# Side-chain requirements of a minibinder against a DinB family protein

Target, a DinB family protein from Flammeovirgaceae: MELNPMPKFFDRYIKLVEETNLLDALQKSLEEFENFDVATFNQLDGKRYAPRKWTIKEVFRHIIDTERIMVYRALRFARNDKTEIPGFDENSYNENANGEAMSFDDLRQEFVLNRKSNIILFRSFDEEVLNRKGVCSGIEITVNALGFMLAGHQKHHFNVVKERYLPLIQ

Starting minibinder, 81 residues: SFLSEEELEQIAIDVEDNSFETLEEIKGKSLESGKEFLEFLVKNDEEFSLARVEFRGELYSYLMKNSDSEEFKKELEEIAQ

Predicted structure:
């Protein structure tokens, strides 16, 4: 997706989204996560493609946590709250999450419920609200761009799983 | 250059592990060192992460706010493209 303007540095994720309609992007990526093959990921359980890289459960935990953070940012800006919002330490979040204690089915359920709630929230935003913006991690970003970030960030990690983790099944 | 290749690589690892502390460390150096590191992160983006994306944003904002040089700001904007 090419937004005008693109947010600096966050464009890496947004450019991965094929859909040009935000709600279609969120729904398509919901279906992709909802329909992942648990049997395949059970074969990868606990595996890392390199030292210091996450397991797939840790990747899924990160996707879910990141969505909560991005939607929190989007909500505040949608309500005209211009407070600058810092980034978060994704490794510290993962280390403190105990993500290996959850099953793949539990992670799927959390993602699906959270994404469905977020789709309802974004559906309530008209064009004027979607164009509202604030500052996240020092960068100006719109509510609309934060919405596309959900799909794009998920797409990035699914590409990493396909390219780096799936080959570990031999 | 203001930072060696070894320093740039080590700081990039530190971004992944301790992004907020690393940001404060870079702020303690010259603006030129900060610009050099931002450029390094943008150019070495094969295995990007959200931590590096957000760190770039914070560093970019800091450098823009703390420079009086329009040429330096223009260089930062070119790096961020």
């Amino acid at each position: 997706m090419e937004l005008n303007p693109m947010p600096k540095f966050f464009d890496r994720y947004i450019k991965l989204v094929e859909e040009t309609n935000l709600l279609d992007a969120l729904q398509k990526s919901l279906e992709e996560f909802e329909n992942f093959d648990v049997a395949t990921f059970n074969q990868l359980d606990g595996k890392r493609y390199a030292p210091r890289k996450w397991t797939i459960k840790e990747v899924f935990r990160h996707i879910i946590d990141t969505e909560r953070i991005m939607v929190y940012r989007a909500l505040r800006f949608a309500r005209n709250d211009k407070t600058e919002i810092p980034g978060f330490d994704e490794n510290s979040y993962n280390e403190n999450a105990n993500g290996e204690a959850m099953s793949f089915d539990d992670l799927r359920q959390e993602f699906v419920l959270n994404r469905k709630s977020n789709i309802i929230l974004f559906r309530s935003f008209d064009e004027e609200v979607l164009n509202r913006k604030g500052v996240c991690s020092g960068i100006e970003i719109t509510v609309n761009a934060l919405g596309f970030m959900l799909a794009g960030h998920q797409k990035h990690h699914f590409n990493v799983v396909k390219e780096r983790y799936l080959p570990l099944i031999q | 250059s203001f930072l060696s290749e070894e320093e740039l690589e080590q700081i990039a690892i530190d971004v992944e592990d301790n992004s907020f502390e690393t940001l404060e460390e870079i702020k303690g150096k010259s603006l030129e060192s900060g610009k050099e590191f931002l450029e390094f992160l943008v150019k070495n983006d094969e295995e990007f992460s959200l931590a590096r994306v957000e760190f770039r944003g914070e560093l970019y904002s800091y450098l823009m706010k703390n420079s009086d040089s329009e040429e330096f700001k223009k260089e930062l904007e070119e790096i961020a493209q």

The site on the target combines an aromatic patch (F9, F10 and Y13), a neighbouring surface formed by T66, M70 and F88, and charged residues including R12, R52, K53, R73 and R164. The binder lays helix 4 across this site, supported by the preceding loop and by residues from its other helices.

All structures and effects described here are computed, and none has been confirmed by experiment. Each variant carries edits to the binder and is compared with the template, the best design up to that point.

## Helix 4 and its flanking contacts

Following E16->F + L50->Y, the binder is predicted to bind more weakly. Binder L50 rests against target Y13, T66, M70 and F88. Tyrosine keeps Y13 but trades the others for target W54 and H156, suggesting that the ring does not fit the leucine's space. Several contacts of the binder's loop also disappear, while position 16 retains its backbone hydrogen bond to target N91.

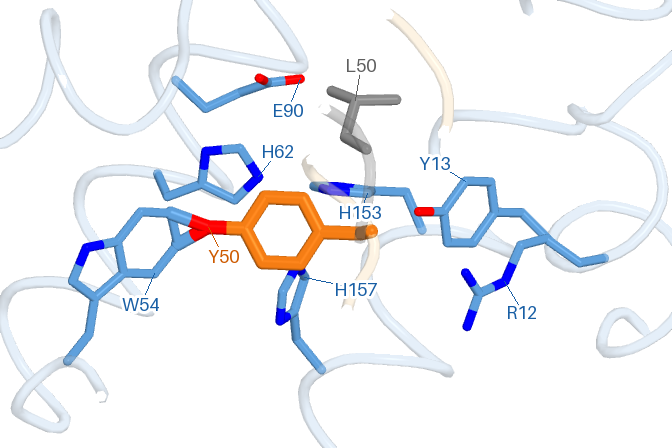
L50->Y, with the old side chain in gray, the new one in orange, and target residues including Y13, W54 and H62 in blue. In every panel, a dashed line is a polar contact in that particular model; a bond that most other predictions lack is treated as absent in the text.

The likely effect of E21->K + Y60->F is that predicted binding stays about the same. Binder position 21 has no stable contact with either charge. Phenylalanine at 60 lies against target K8 and F9 as tyrosine does, so the hydroxyl appears dispensable. Binder E77 gains a salt bridge to target K8, but the edits are not retained.

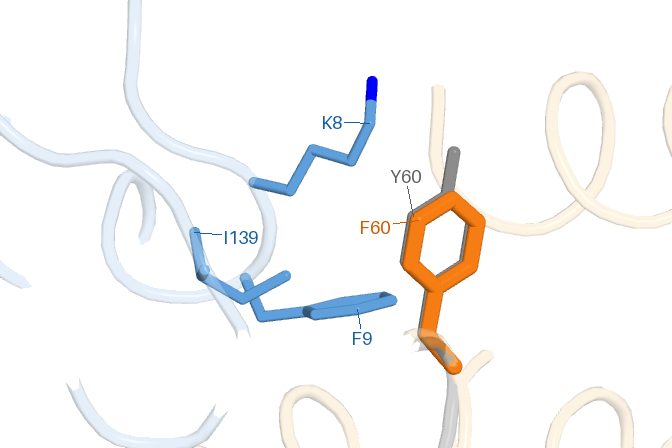
Y60->F beside target K8, F9 and I139.

Within the binder, E16->V + V53->A decreases the modelled affinity. Binder V53 spans target F9, F10 and Y13, whereas alanine reaches only F10. Since position 16 again keeps its backbone bond, thinner hydrophobic cover over the aromatic patch is the more plausible cause.

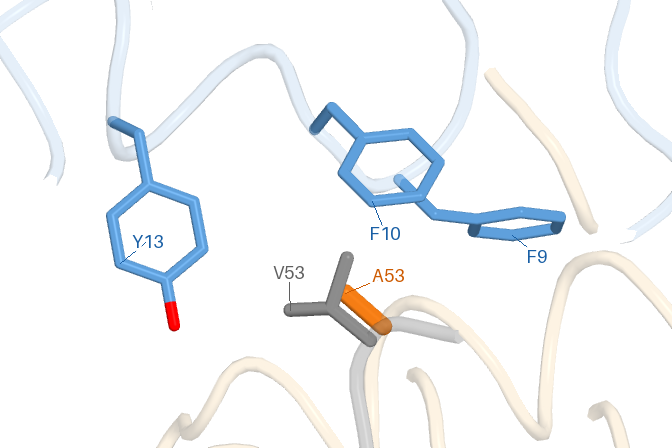
V53->A with target F9, F10 and Y13.

## The loop and the length of helix 4

Following E47->D + R56->N, binding is expected to be far weaker. In the template, binder E47 forms a salt bridge with target R164, and binder R56 leans on target F9. Both replacements are shorter, but the variant cannot be placed reliably on the target, so its contacts cannot show which matters.

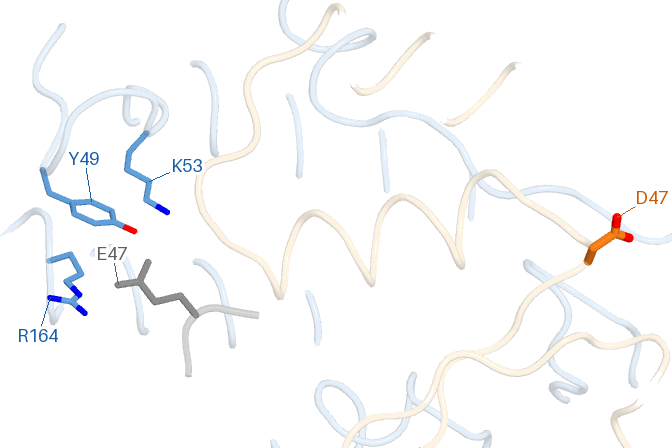
E47->D near target Y49, K53 and R164, with the variant superimposed on the template's pose.

The likely effect of D45->Y + G57->L is weaker predicted binding. Tyrosine at 45 still touches target R12 but gives up the salt bridge and backbone hydrogen bond. Leucine at 57 presses against target F9, F10 and I139, where glycine only grazes the surface. The binder shifts, gaining contacts through E16, D17 and S19 while losing others through F20, E47 and F48. The added bulk may displace helix 4.

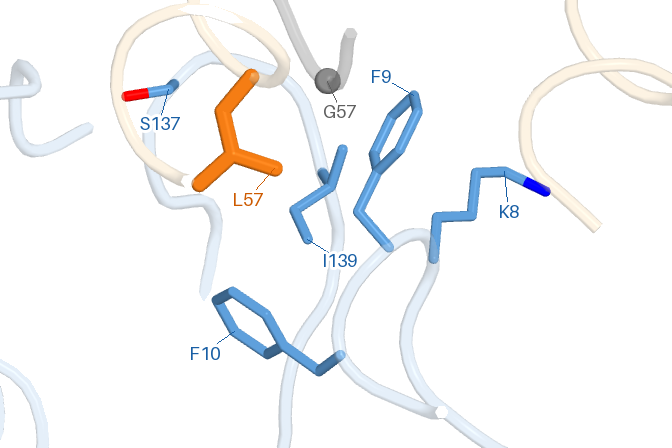
G57->L among target K8, F9, F10, S137 and I139.

The E54->N + S61->E change sharply decreases the computed affinity, leaving no dependable binding geometry. In the template, binder E54 pairs with target R73, hydrogen-bonds to the backbone of target F88 and contacts target F10 and S137. Asparagine lacks both its charge and its reach. Glutamate at 61 may also crowd target G138, against which the small serine sits.

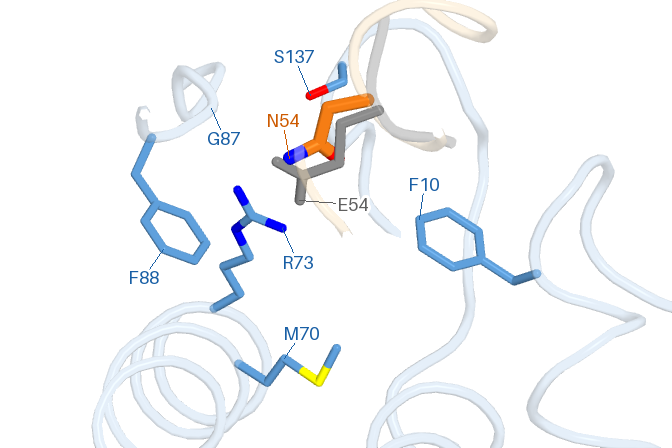
E54->N with target F10, R73, F88 and S137.

## Helices 1 and 2 and the edges of the site

Following E16->K + F20->Y, the binder is predicted to hold the target more weakly. Lysine keeps the backbone bond to target N91 but brings a positive charge close to target K53. Binder F20 lies on target G87 and F88; tyrosine hydrogen-bonds to their backbones and rests on F88 and D89. Charge repulsion or the cost of desolvating the hydroxyl could outweigh the new bonds.

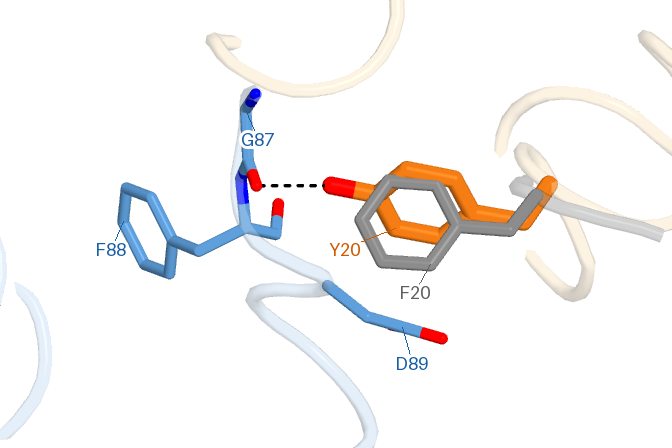
F20->Y beside target G87, F88 and D89.

The expected effect of S19->G + Y60->Q is much weaker binding, with no reliable placement of the binder. Binder S19 only brushes target D89, but glycine could destabilize helix 2. Glutamine at 60 removes the ring that both tyrosine and phenylalanine present to target K8 and F9. Either edit could contribute.

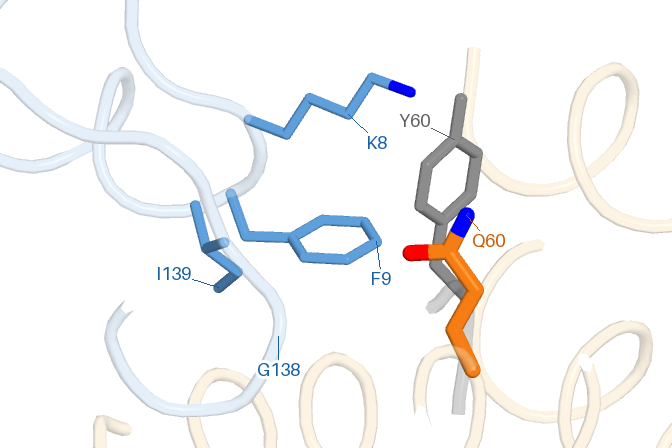
Y60->Q with target K8, F9, G138 and I139.

## Around the target's aromatic patch

Within the binder, F48->L + R56->N increases the predicted affinity. Leucine preserves the phenylalanine's contacts with target R12, Y13 and H156, and its backbone now hydrogen-bonds to the latter two, perhaps because a smaller side chain lets the loop settle closer. Asparagine at 56 still touches target F9.

The gain comes although binder D45 loses contacts with target R12 and binder E47 loses its bridge to target R164, so these appear inessential. R56->N is also acceptable in this setting, which casts suspicion on its earlier partner, E47->D. This variant becomes the template.

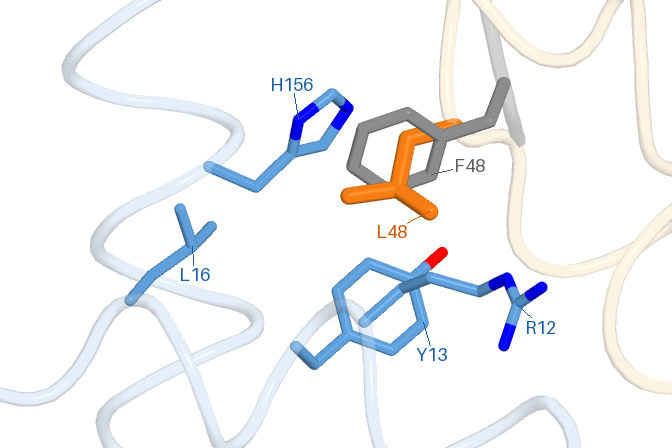
F48->L among target R12, Y13, L16 and H156.

Following L48->I + E54->D, modelled binding is far weaker and the binder's position is uncertain. Isoleucine branches next to the backbone and might disturb the hydrogen bonds from binder L48 to target Y13 and H156. Aspartate keeps the charge at 54 but may fall short of target R73. Both variants that shorten E54 thus fare very poorly, although neither isolates that edit.

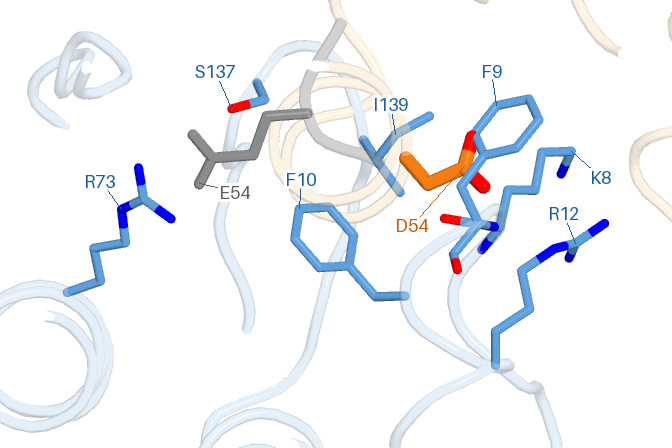
E54->D near target F10, R73 and S137, with the variant overlaid on the template's pose.

The likely effect of L38->Q + Y60->E is a large loss of predicted binding, and no trustworthy complex emerges. Binder L38 and Y60 both contact target F9 in the template, and polar replacements probably cover its ring poorly. Any attraction between the new glutamate and target K8 appears insufficient to compensate.

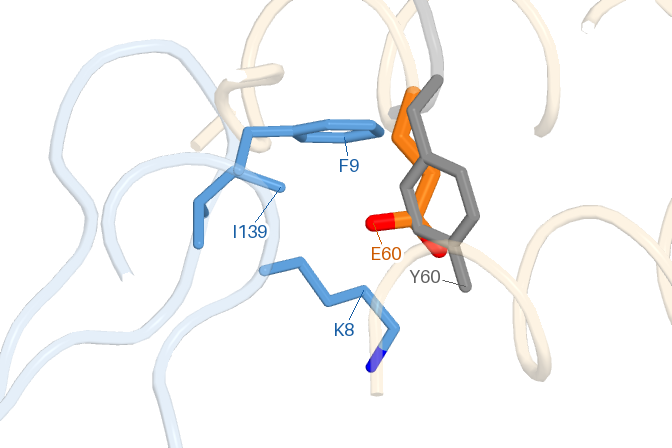
Y60->E near target K8, F9 and I139, with the variant placed in the template's pose.

The N56->D + E58->A change lowers the binder's computed affinity. Aspartate at 56 stays against target F9 and adds a salt bridge to target R12. Alanine at 58 keeps the main-chain hydrogen bond with target S137 but loses the glutamate's packing there. That loss, or the cost of placing a carboxylate beside an aromatic ring, may exceed the value of the new ion pair.

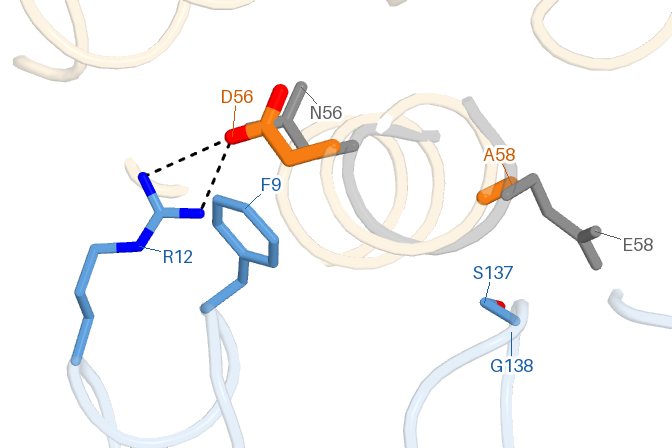
N56->D + E58->A with target F9, R12, S137 and G138.

## The supporting helices and the loop

Following S33->A + E71->K, the binder is predicted to bind more strongly. Neither position, in helices 3 and 5 respectively, makes a lasting target contact before or after, so direct contacts do not explain the gain. Alanine's helix preference or the altered surface charge may act indirectly. Elsewhere, binder E47 gains a hydrogen bond to target Y49. Both edits enter the template.

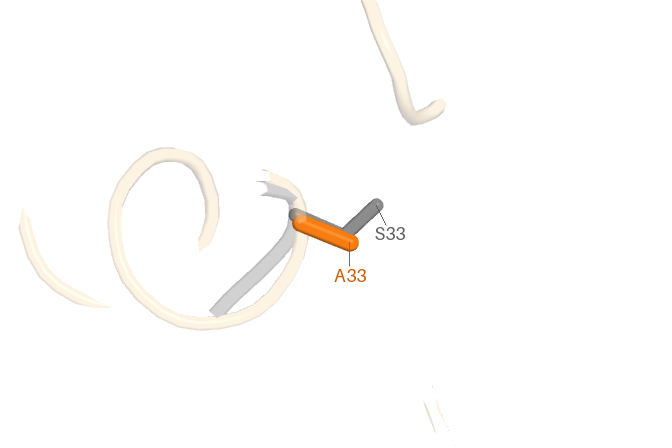
S33->A, with no target residue near enough to be drawn.

The expected effect of E32->S + E47->D is that binding becomes far weaker, with no well-defined arrangement on the target. Binder E32 has no consistent partner there. Binder E47, however, now hydrogen-bonds to target Y49, pairs with target K53 and bonds through its backbone to target H156. Aspartate, one methylene shorter, probably cannot sustain this network.

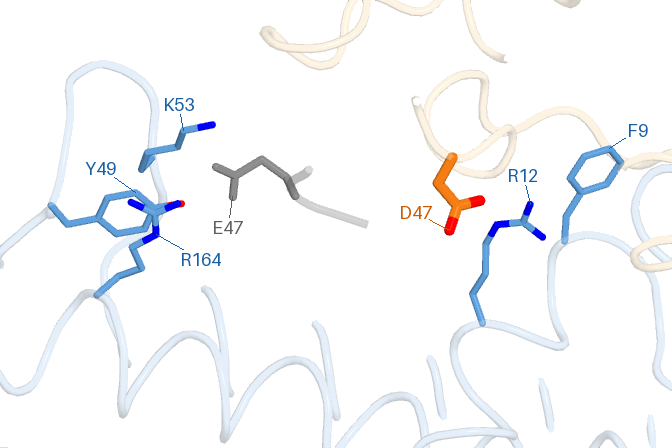
E47->D near target R12, Y49, K53 and R164, with the variant aligned to the template's pose.

Within the binder, V42->A + E47->D greatly decreases the predicted affinity. Binder V42 sits against target F9, whereas alanine only skims F9 and R12. Aspartate at 47 holds none of the glutamate's contacts with target Y49, K53 and H156. All three variants containing E47->D fall steeply with different accompanying edits, which suggests that charge without reach is insufficient here.

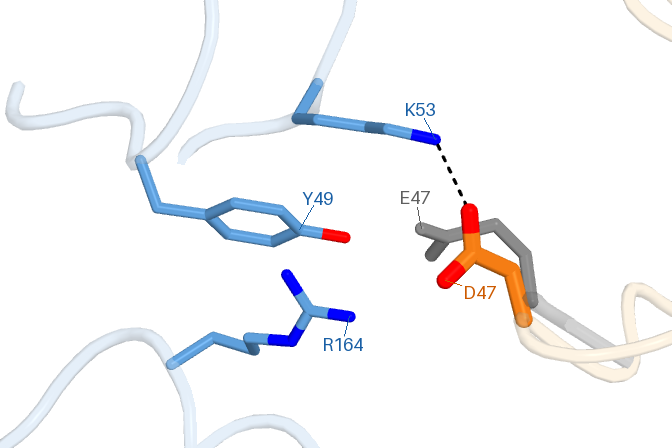
E47->D with target Y49, K53 and R164.

## The interface as a whole

The best design carries S33->A + F48->L + R56->N + E71->K. Its interface is modelled with confidence, and it is predicted to bind far more strongly than the starting design.

Final sequence: SFLSEEELEQIAIDVEDNSFETLEEIKGKSLEAGKEFLEFLVKNDEELSLARVEFNGELYSYLMKNSDSEKFKKELEEIAQ

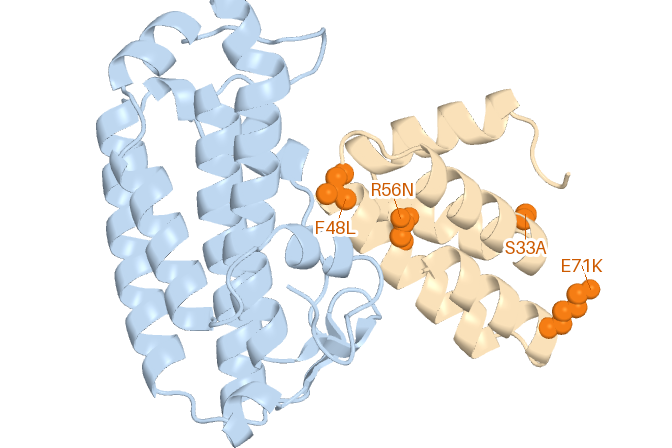
The final complex, with the target in pale blue, the binder in pale orange, and side chains that differ from the start as orange spheres.

Because the edits come in pairs, preferences at single positions remain inferences. The predictions favor a closely fitted hydrophobic surface over target F9, F10 and Y13, supplied by binder L38, V42, L50 and V53 and an aromatic ring, tyrosine or phenylalanine, at 60. In the binder's loop they favor leucine at 48, whose backbone bonds to target Y13 and H156, accompanied by asparagine at 56 in helix 4. Away from the interface, alanine at 33 and lysine at 71 are favored together.

The preferred polar anchors are glutamates at binder position 47, facing target Y49 and K53, and at binder position 54, facing target R73. The predictions argue against shortening either, against trimming the hydrophobic residues around target F9 or making them polar, and against added bulk at binder positions 50 and 57. On this target, they favor preserving the close fit over gaining a salt bridge or hydrogen bond at its expense.